# Fitting an antibody to the charged and aromatic surface of CyaY

How does an antibody hold a surface where acids, arginines and aromatic rings sit close together? Charged groups give up water reluctantly and need well-placed partners, while rings favor close nonpolar contact. This is the problem posed by a patch of strands and loops on CyaY, an iron-sulfur cluster assembly protein from Rhodospirillales. All structures and binding outcomes here are computed, not measured.

The target sequence: MELSAFETIADTTLGSYAEIIDEAIGDVADVDFQSGILTIELDSGGQYVINKQAPTRQVWVSSPVSGASHFTYEDGVWRATRSDDVLAEMLSKELTDKTGVTVAL

The starting antibody Fv: VH: EVQLQESGTELVKPGASVKISCKASGYTFTSHIMHWVKQRPEQGLEWIGYINPKTGRTKYNEKFKVKATLTADQSSSTAYMQLNSLTSEDSAVYFCKRIESLETGEEYWGQGTTLTVSS VL: DIELTQSPSSLSASLGGKVTITCKASQDIKYELGWYQHKPGKGPRLLIHYASTLQPGIPSRFRGSGSGRDYSFSISNLEGGDIATYYCLQYTDVETFGGGTKLEIK

Residues are numbered sequentially along each chain, not by an antibody scheme. Each trial edits the working design, the best one so far.

## Trial 1: Heavy-chain Arg57Lys

The predicted grip of the heavy-chain Arg57Lys variant loosens sharply. In CDR-H2, Arg57 forms salt bridges with target Glu74 and Asp84 while lying against the like-charged Arg79. The lysine variant has no reliable pose. Lysine keeps the charge, but probably cannot span both acids as arginine's broad guanidinium group does.

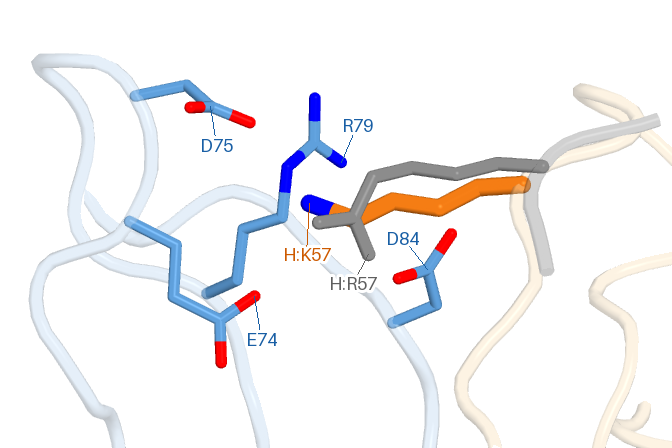
Heavy-chain Arg57Lys overlaid on the earlier pose near target Glu74, Arg79 and Asp84, with the old side chain gray, the new one orange and target residues blue. Here and below, any dashes link polar atoms that lie close in one sampled model; a bond that most other predictions lack is treated as absent in the text.

## Trial 2: Light-chain Glu32Asp and Asp93Met

With light-chain Glu32Asp and Asp93Met in place, predicted binding falls. Glu32 in CDR-L1 hydrogen-bonds to target His70, while Asp93 in CDR-L3 only grazes target Gln58. The shorter aspartate may fall short of His70, but the variant's placement is uncertain and either edit could be responsible.

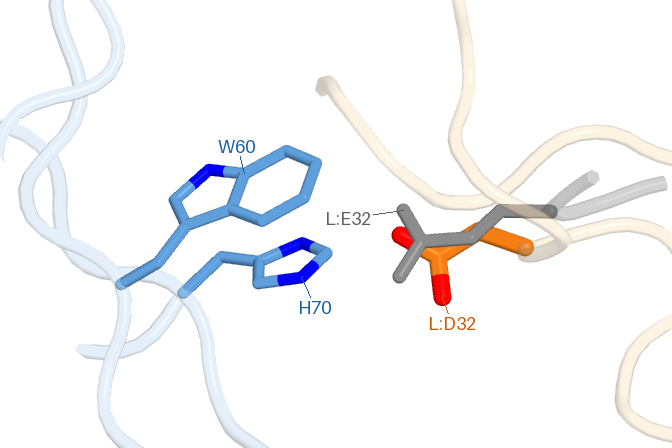
Light-chain Glu32Asp beside target Trp60 and His70.

## Trial 3: Heavy-chain Tyr50Ser

Following heavy-chain Tyr50Ser, the antibody is expected to bind far less tightly. Tyr50 in CDR-H2 rests against target Asp84 and hydrogen-bonds to it. No dependable pose emerges with serine, whose hydroxyl presumably sits too far back without the ring.

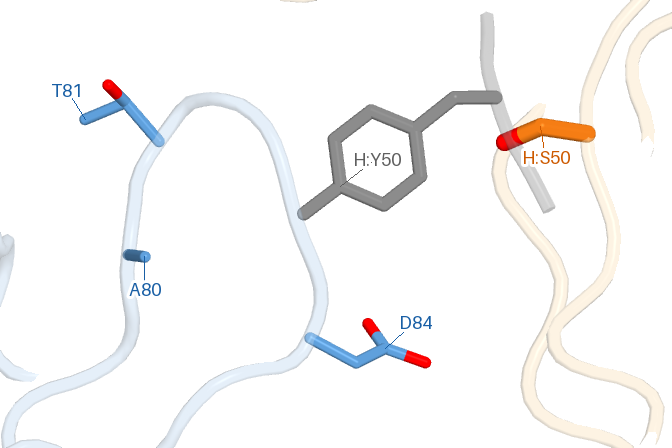
Heavy-chain Tyr50Ser with target Ala80, Thr81 and Asp84.

## Trial 4: Heavy-chain Ile33Trp, Leu102Ile and Glu103Lys

The variant with heavy-chain Ile33Trp, Leu102Ile and Glu103Lys is predicted to be a much weaker binder. Ile33 in CDR-H1 touches target Arg82 and Ser83; in CDR-H3, Leu102 meets target Arg82 and Glu103 meets target Gly67. Added bulk, altered branching and reversed charge arrive together, and the unresolved pose cannot separate their effects.

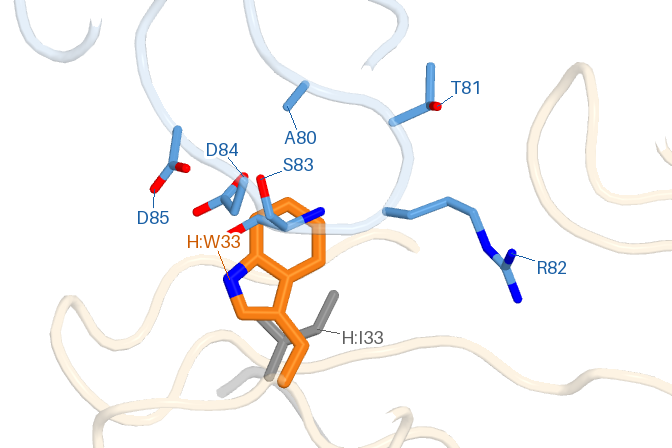
Heavy-chain Ile33Trp overlaid on the earlier pose near target Arg82, Ser83 and Asp84.

## Trial 5: Heavy-chain Tyr50His and light-chain Glu32Asn

With heavy-chain Tyr50His and light-chain Glu32Asn, the modelled grip loosens greatly. Both edits shorten a hydrogen-bonding side chain, the first facing target Asp84 and the second target His70. Lost reach at either site is plausible, though there is no trustworthy pose to check.

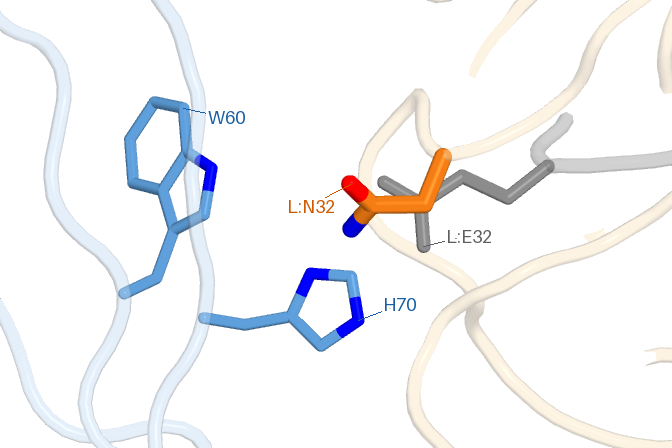
Light-chain Glu32Asn next to target Trp60 and His70.

## Trial 6: Light-chain Tyr91Gln

With light-chain Tyr91Gln in place, computed binding falls steeply. Tyr91 in CDR-L3 lies against target Arg82, and aromatic faces generally suit arginine's flat, positive end. Flexible glutamine offers no such face, which may be why this variant finds no clear position.

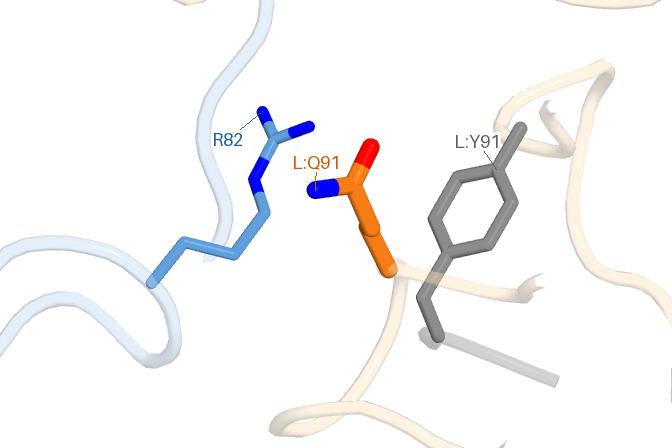
Light-chain Tyr91Gln beside target Arg82.

## Trial 7: Heavy-chain Arg57Tyr

Following heavy-chain Arg57Tyr, the antibody is predicted to bind much less tightly. Tyrosine can donate a hydrogen bond, but cannot replace the salt bridges to target Glu74 and Asp84. The pose is uncertain; alongside the lysine result, this suggests that both charge and shape matter.

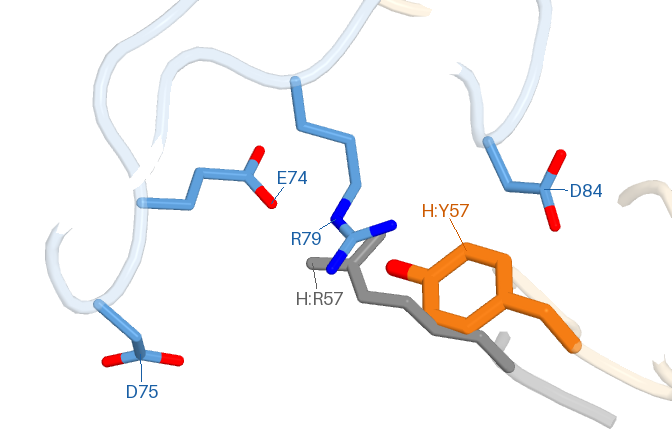
Heavy-chain Arg57Tyr among target Glu74, Asp75, Arg79 and Asp84.

## Trial 8: Heavy-chain Asn52Leu

The heavy-chain Asn52Leu variant is a far weaker binder in the prediction. Asn52 in CDR-H2 hydrogen-bonds to target Asp84. Leucine, similar in size but nonpolar, yields no convincing pose, perhaps because it would cover the carboxylate without satisfying it.

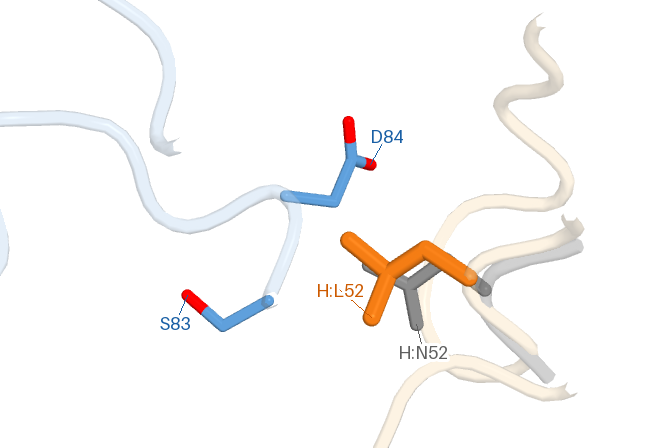
Heavy-chain Asn52Leu overlaid on the earlier pose beside target Ser83 and Asp84.

## Trial 9: Heavy-chain Ile33Asp and Tyr50Arg, light-chain Tyr91Trp

Combining heavy-chain Ile33Asp and Tyr50Arg with light-chain Tyr91Trp loosens the predicted grip severely. The original residues surround the target loop from Arg82 to Asp84. Aspartate near its arginine and arginine near its aspartate look complementary, yet no credible pose results. New charges or the larger ring could be at fault.

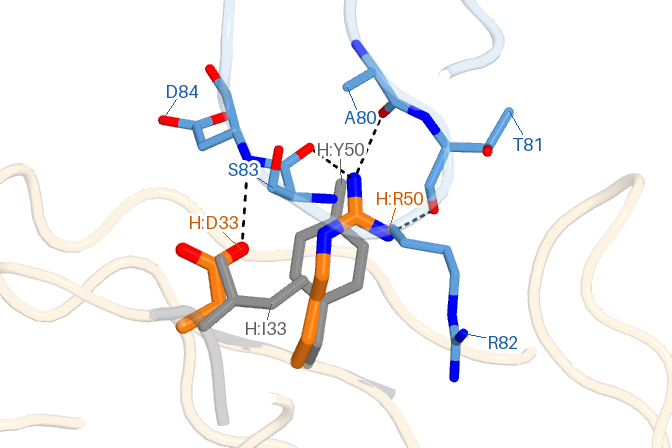
Heavy-chain Tyr50Arg and Ile33Asp along target Ala80 through Asp84.

## Trial 10: Heavy-chain Ile33Val and light-chain Lys30Phe

With heavy-chain Ile33Val and light-chain Lys30Phe in place, predicted binding rises. Val33 keeps target Ser83 but releases Arg82, which heavy-chain His35 now touches and hydrogen-bonds through the backbone. In CDR-L1, Phe30 retains lysine's contact with target Trp60 and adds Gln53. A ring should suit that tryptophan, although neither edit is tested alone. Both enter the working design.

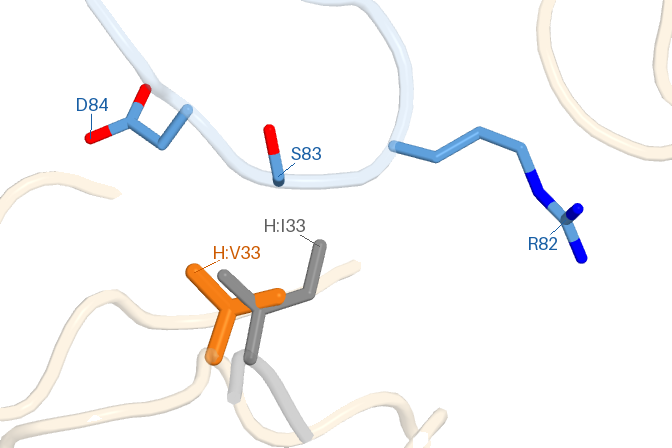
Heavy-chain Ile33Val near target Arg82, Ser83 and Asp84.

## Trial 11: Light-chain Val94Tyr

Following light-chain Val94Tyr, the antibody is expected to bind more tightly. Val94 in CDR-L3 has no lasting target contact. Tyrosine reaches across, leaning on target Thr81 and hydrogen-bonding to Thr72 and Glu74. That apparently outweighs light-chain Phe30 slipping off target Gln53, and the edit is kept.

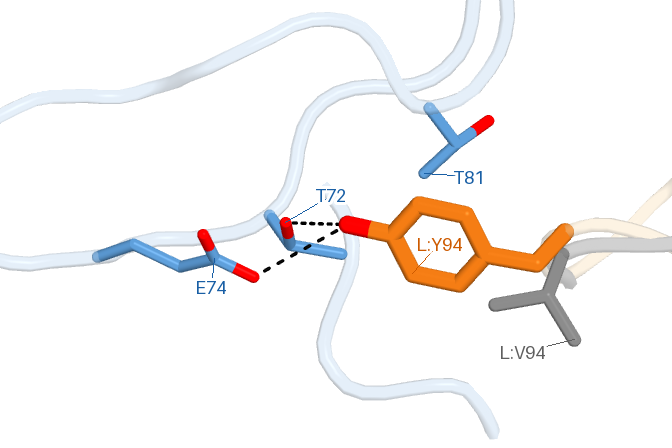
Light-chain Val94Tyr with target Thr72, Glu74 and Thr81.

## Trial 12: Heavy-chain Val33Leu

The heavy-chain Val33Leu variant is predicted to be a stronger binder than the working design. Valine touches target Ser83, while leucine extends to Asp84 too, probably fitting the loop more snugly. Light-chain Tyr94 loses its hydrogen bond to target Glu74 in this model. Leu33 is carried forward.

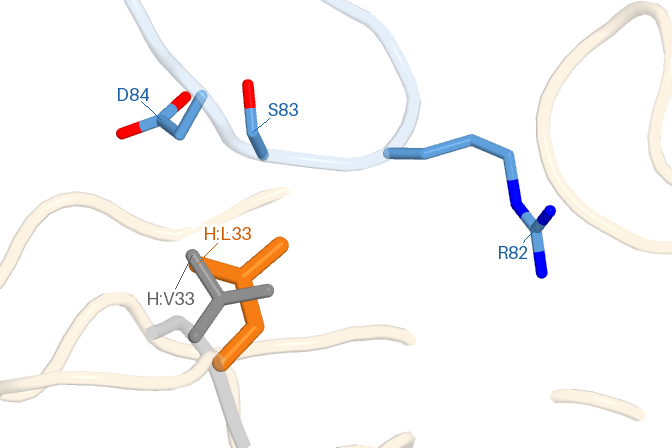
Heavy-chain Val33Leu beside target Arg82, Ser83 and Asp84.

## Trial 13: Heavy-chain Lys59Ile, light-chain Phe30Ile and Tyr94Thr

The computed grip of the variant with heavy-chain Lys59Ile and light-chain Phe30Ile and Tyr94Thr loosens sharply. Ile59 in CDR-H2 only brushes target Glu74, where lysine forms a salt bridge, and Thr94 loses target Thr72 and Thr81. The antibody shifts, and Ile30 touches target Gln53, Pro55 and Thr56 as well as Trp60. Broader contact there evidently fails to offset the losses, though no single edit can be blamed.

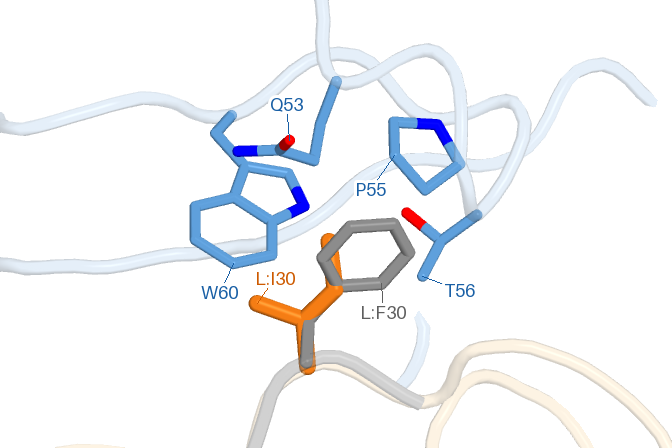
Light-chain Phe30Ile near target Gln53, Pro55, Thr56 and Trp60, with the earlier antibody overlaid on the new pose.

## Trial 14: Heavy-chain Thr104Ser, light-chain Glu32Tyr and Thr92Val

With heavy-chain Thr104Ser and light-chain Glu32Tyr and Thr92Val in place, modelled binding rises. Tyr32 preserves the hydrogen bond to target His70 and adds contact with Trp60, a natural pairing of rings. Val92 in CDR-L3 keeps target Trp60 and a backbone hydrogen bond to Gln58, adding contact with Thr56 and a backbone bond to His70.

Position 104 in CDR-H3 makes no sustained contact either way, though nearby heavy-chain Ile99 and Leu102 pick up target Arg82 and Ala68, respectively. All three edits are kept, with the credit unassigned.

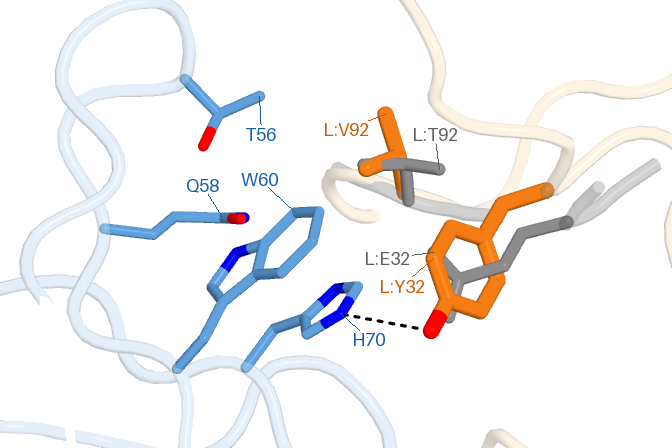
Light-chain Thr92Val and Glu32Tyr with target Thr56, Gln58, Trp60 and His70.

## Trial 15: Light-chain Tyr94Asn

Following light-chain Tyr94Asn, the antibody is predicted to bind less tightly. In the working design, Tyr94 lies against target Thr72 and Thr81 and again hydrogen-bonds to Glu74. Asparagine, like valine and threonine before it, makes no persistent contact. Reach seems to matter more than polarity alone.

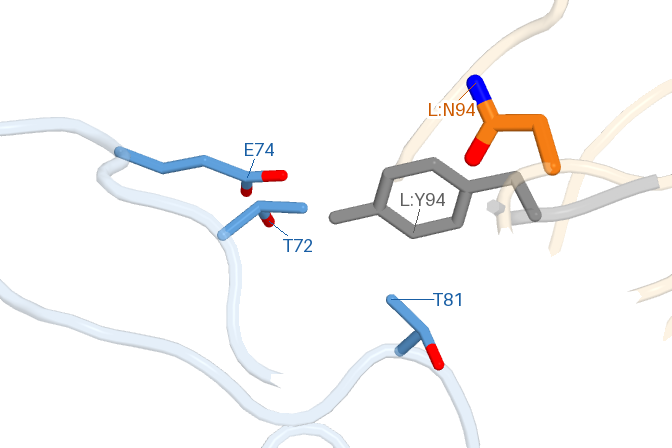
Light-chain Tyr94Asn near target Thr72, Glu74 and Thr81.

## Trial 16: Light-chain Tyr91Leu

The light-chain Tyr91Leu variant is expected to be a weaker binder. Leucine still touches target Arg82, and the surrounding gains and losses offer no clear explanation. As with glutamine, the missing aromatic face is a reasonable suspect.

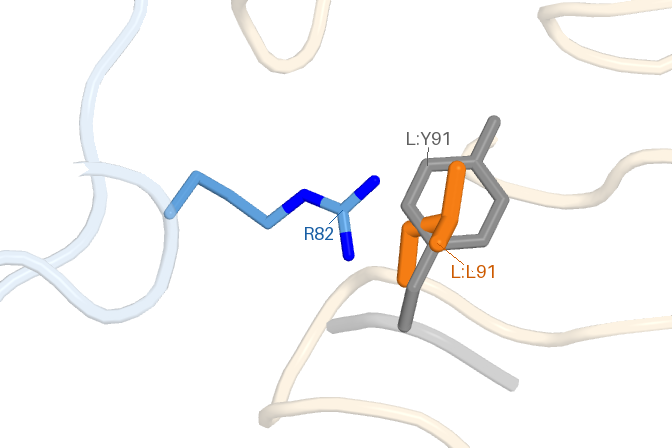
Light-chain Tyr91Leu next to target Arg82.

## Trial 17: Heavy-chain Arg57Tyr

Made on the current working design, heavy-chain Arg57Tyr again loosens the predicted grip greatly. This time the contacts are visible: tyrosine stays against target Arg79 and Asp84 and hydrogen-bonds to Asp75, but the salt bridges to Glu74 and Asp84 vanish. Pairing with those acids apparently matters more than relieving repulsion from Arg79.

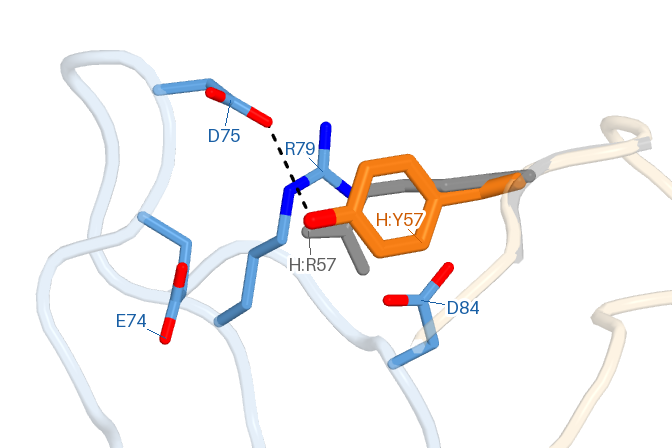
Heavy-chain Arg57Tyr with target Glu74, Asp75, Arg79 and Asp84.

## Trial 18: Light-chain Val92Thr

With light-chain Val92Thr in place, predicted binding stays about level. Threonine keeps the backbone hydrogen bonds to target Gln58 and His70, trading contact with Thr56 and Trp60 for further hydrogen bonding to His70. Val92 stays. This reversal suggests that trial 14's gain lies in its other edits, most plausibly light-chain Tyr32.

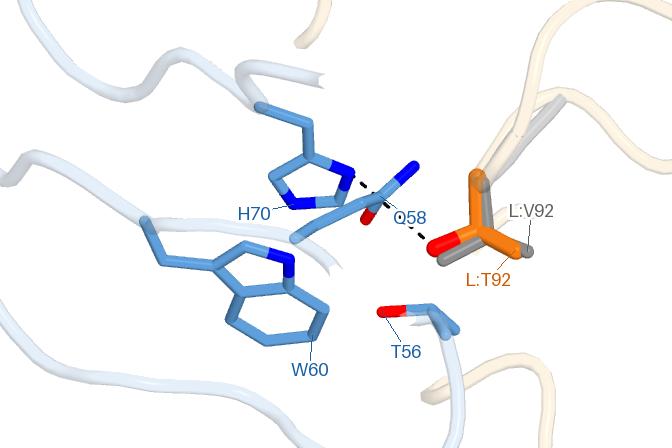
Light-chain Val92Thr among target Thr56, Gln58, Trp60 and His70.

## The resulting design

The best design comes from trial 14. It carries heavy-chain Ile33Leu and Thr104Ser with light-chain Lys30Phe, Glu32Tyr, Thr92Val and Val94Tyr. Its interface is modelled confidently, and it is predicted to bind far better than the starting antibody.

Its sequence: VH: EVQLQESGTELVKPGASVKISCKASGYTFTSHLMHWVKQRPEQGLEWIGYINPKTGRTKYNEKFKVKATLTADQSSSTAYMQLNSLTSEDSAVYFCKRIESLESGEEYWGQGTTLTVSS VL: DIELTQSPSSLSASLGGKVTITCKASQDIFYYLGWYQHKPGKGPRLLIHYASTLQPGIPSRFRGSGSGRDYSFSISNLEGGDIATYYCLQYVDYETFGGGTKLEIK

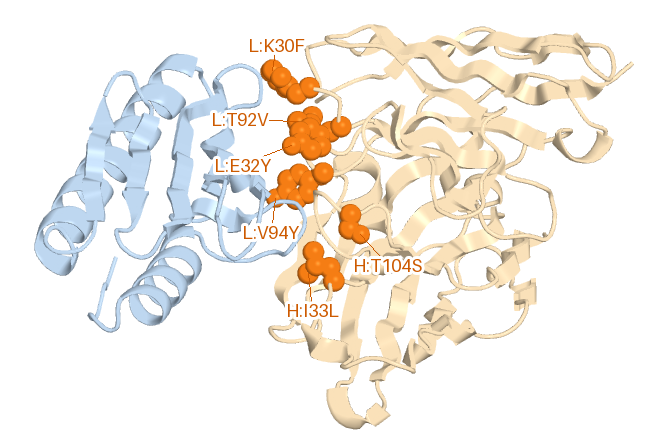
The final complex, with the target pale blue, the antibody pale orange and side chains that differ from the start shown as orange spheres.

## What this target wants

Around target Glu74 and Asp84, the predictions favor a precise polar network: heavy-chain Arg57 for charge and span, with Tyr50 and Asn52 as hydrogen-bond donors. Heavy-chain Lys59 adds a salt bridge, though its value is not tested alone, and leucine outdoes valine at heavy-chain 33.

Elsewhere, they favor aromatic side chains. Light-chain Tyr91 meets target Arg82, which also pairs with light-chain Glu95, and light-chain Tyr94 reaches target Thr72, Glu74 and Thr81. Light-chain Phe30 and Tyr32 appear to suit the patch around target Trp60 and His70, although each arrives with other edits. Light-chain 92 bonds through its backbone and accepts valine or threonine.

The predictions argue against replacing heavy-chain Arg57, even with lysine, stripping hydrogen-bond partners from target Asp84, or exchanging the light-chain tyrosines at 91 and 94 for smaller side chains.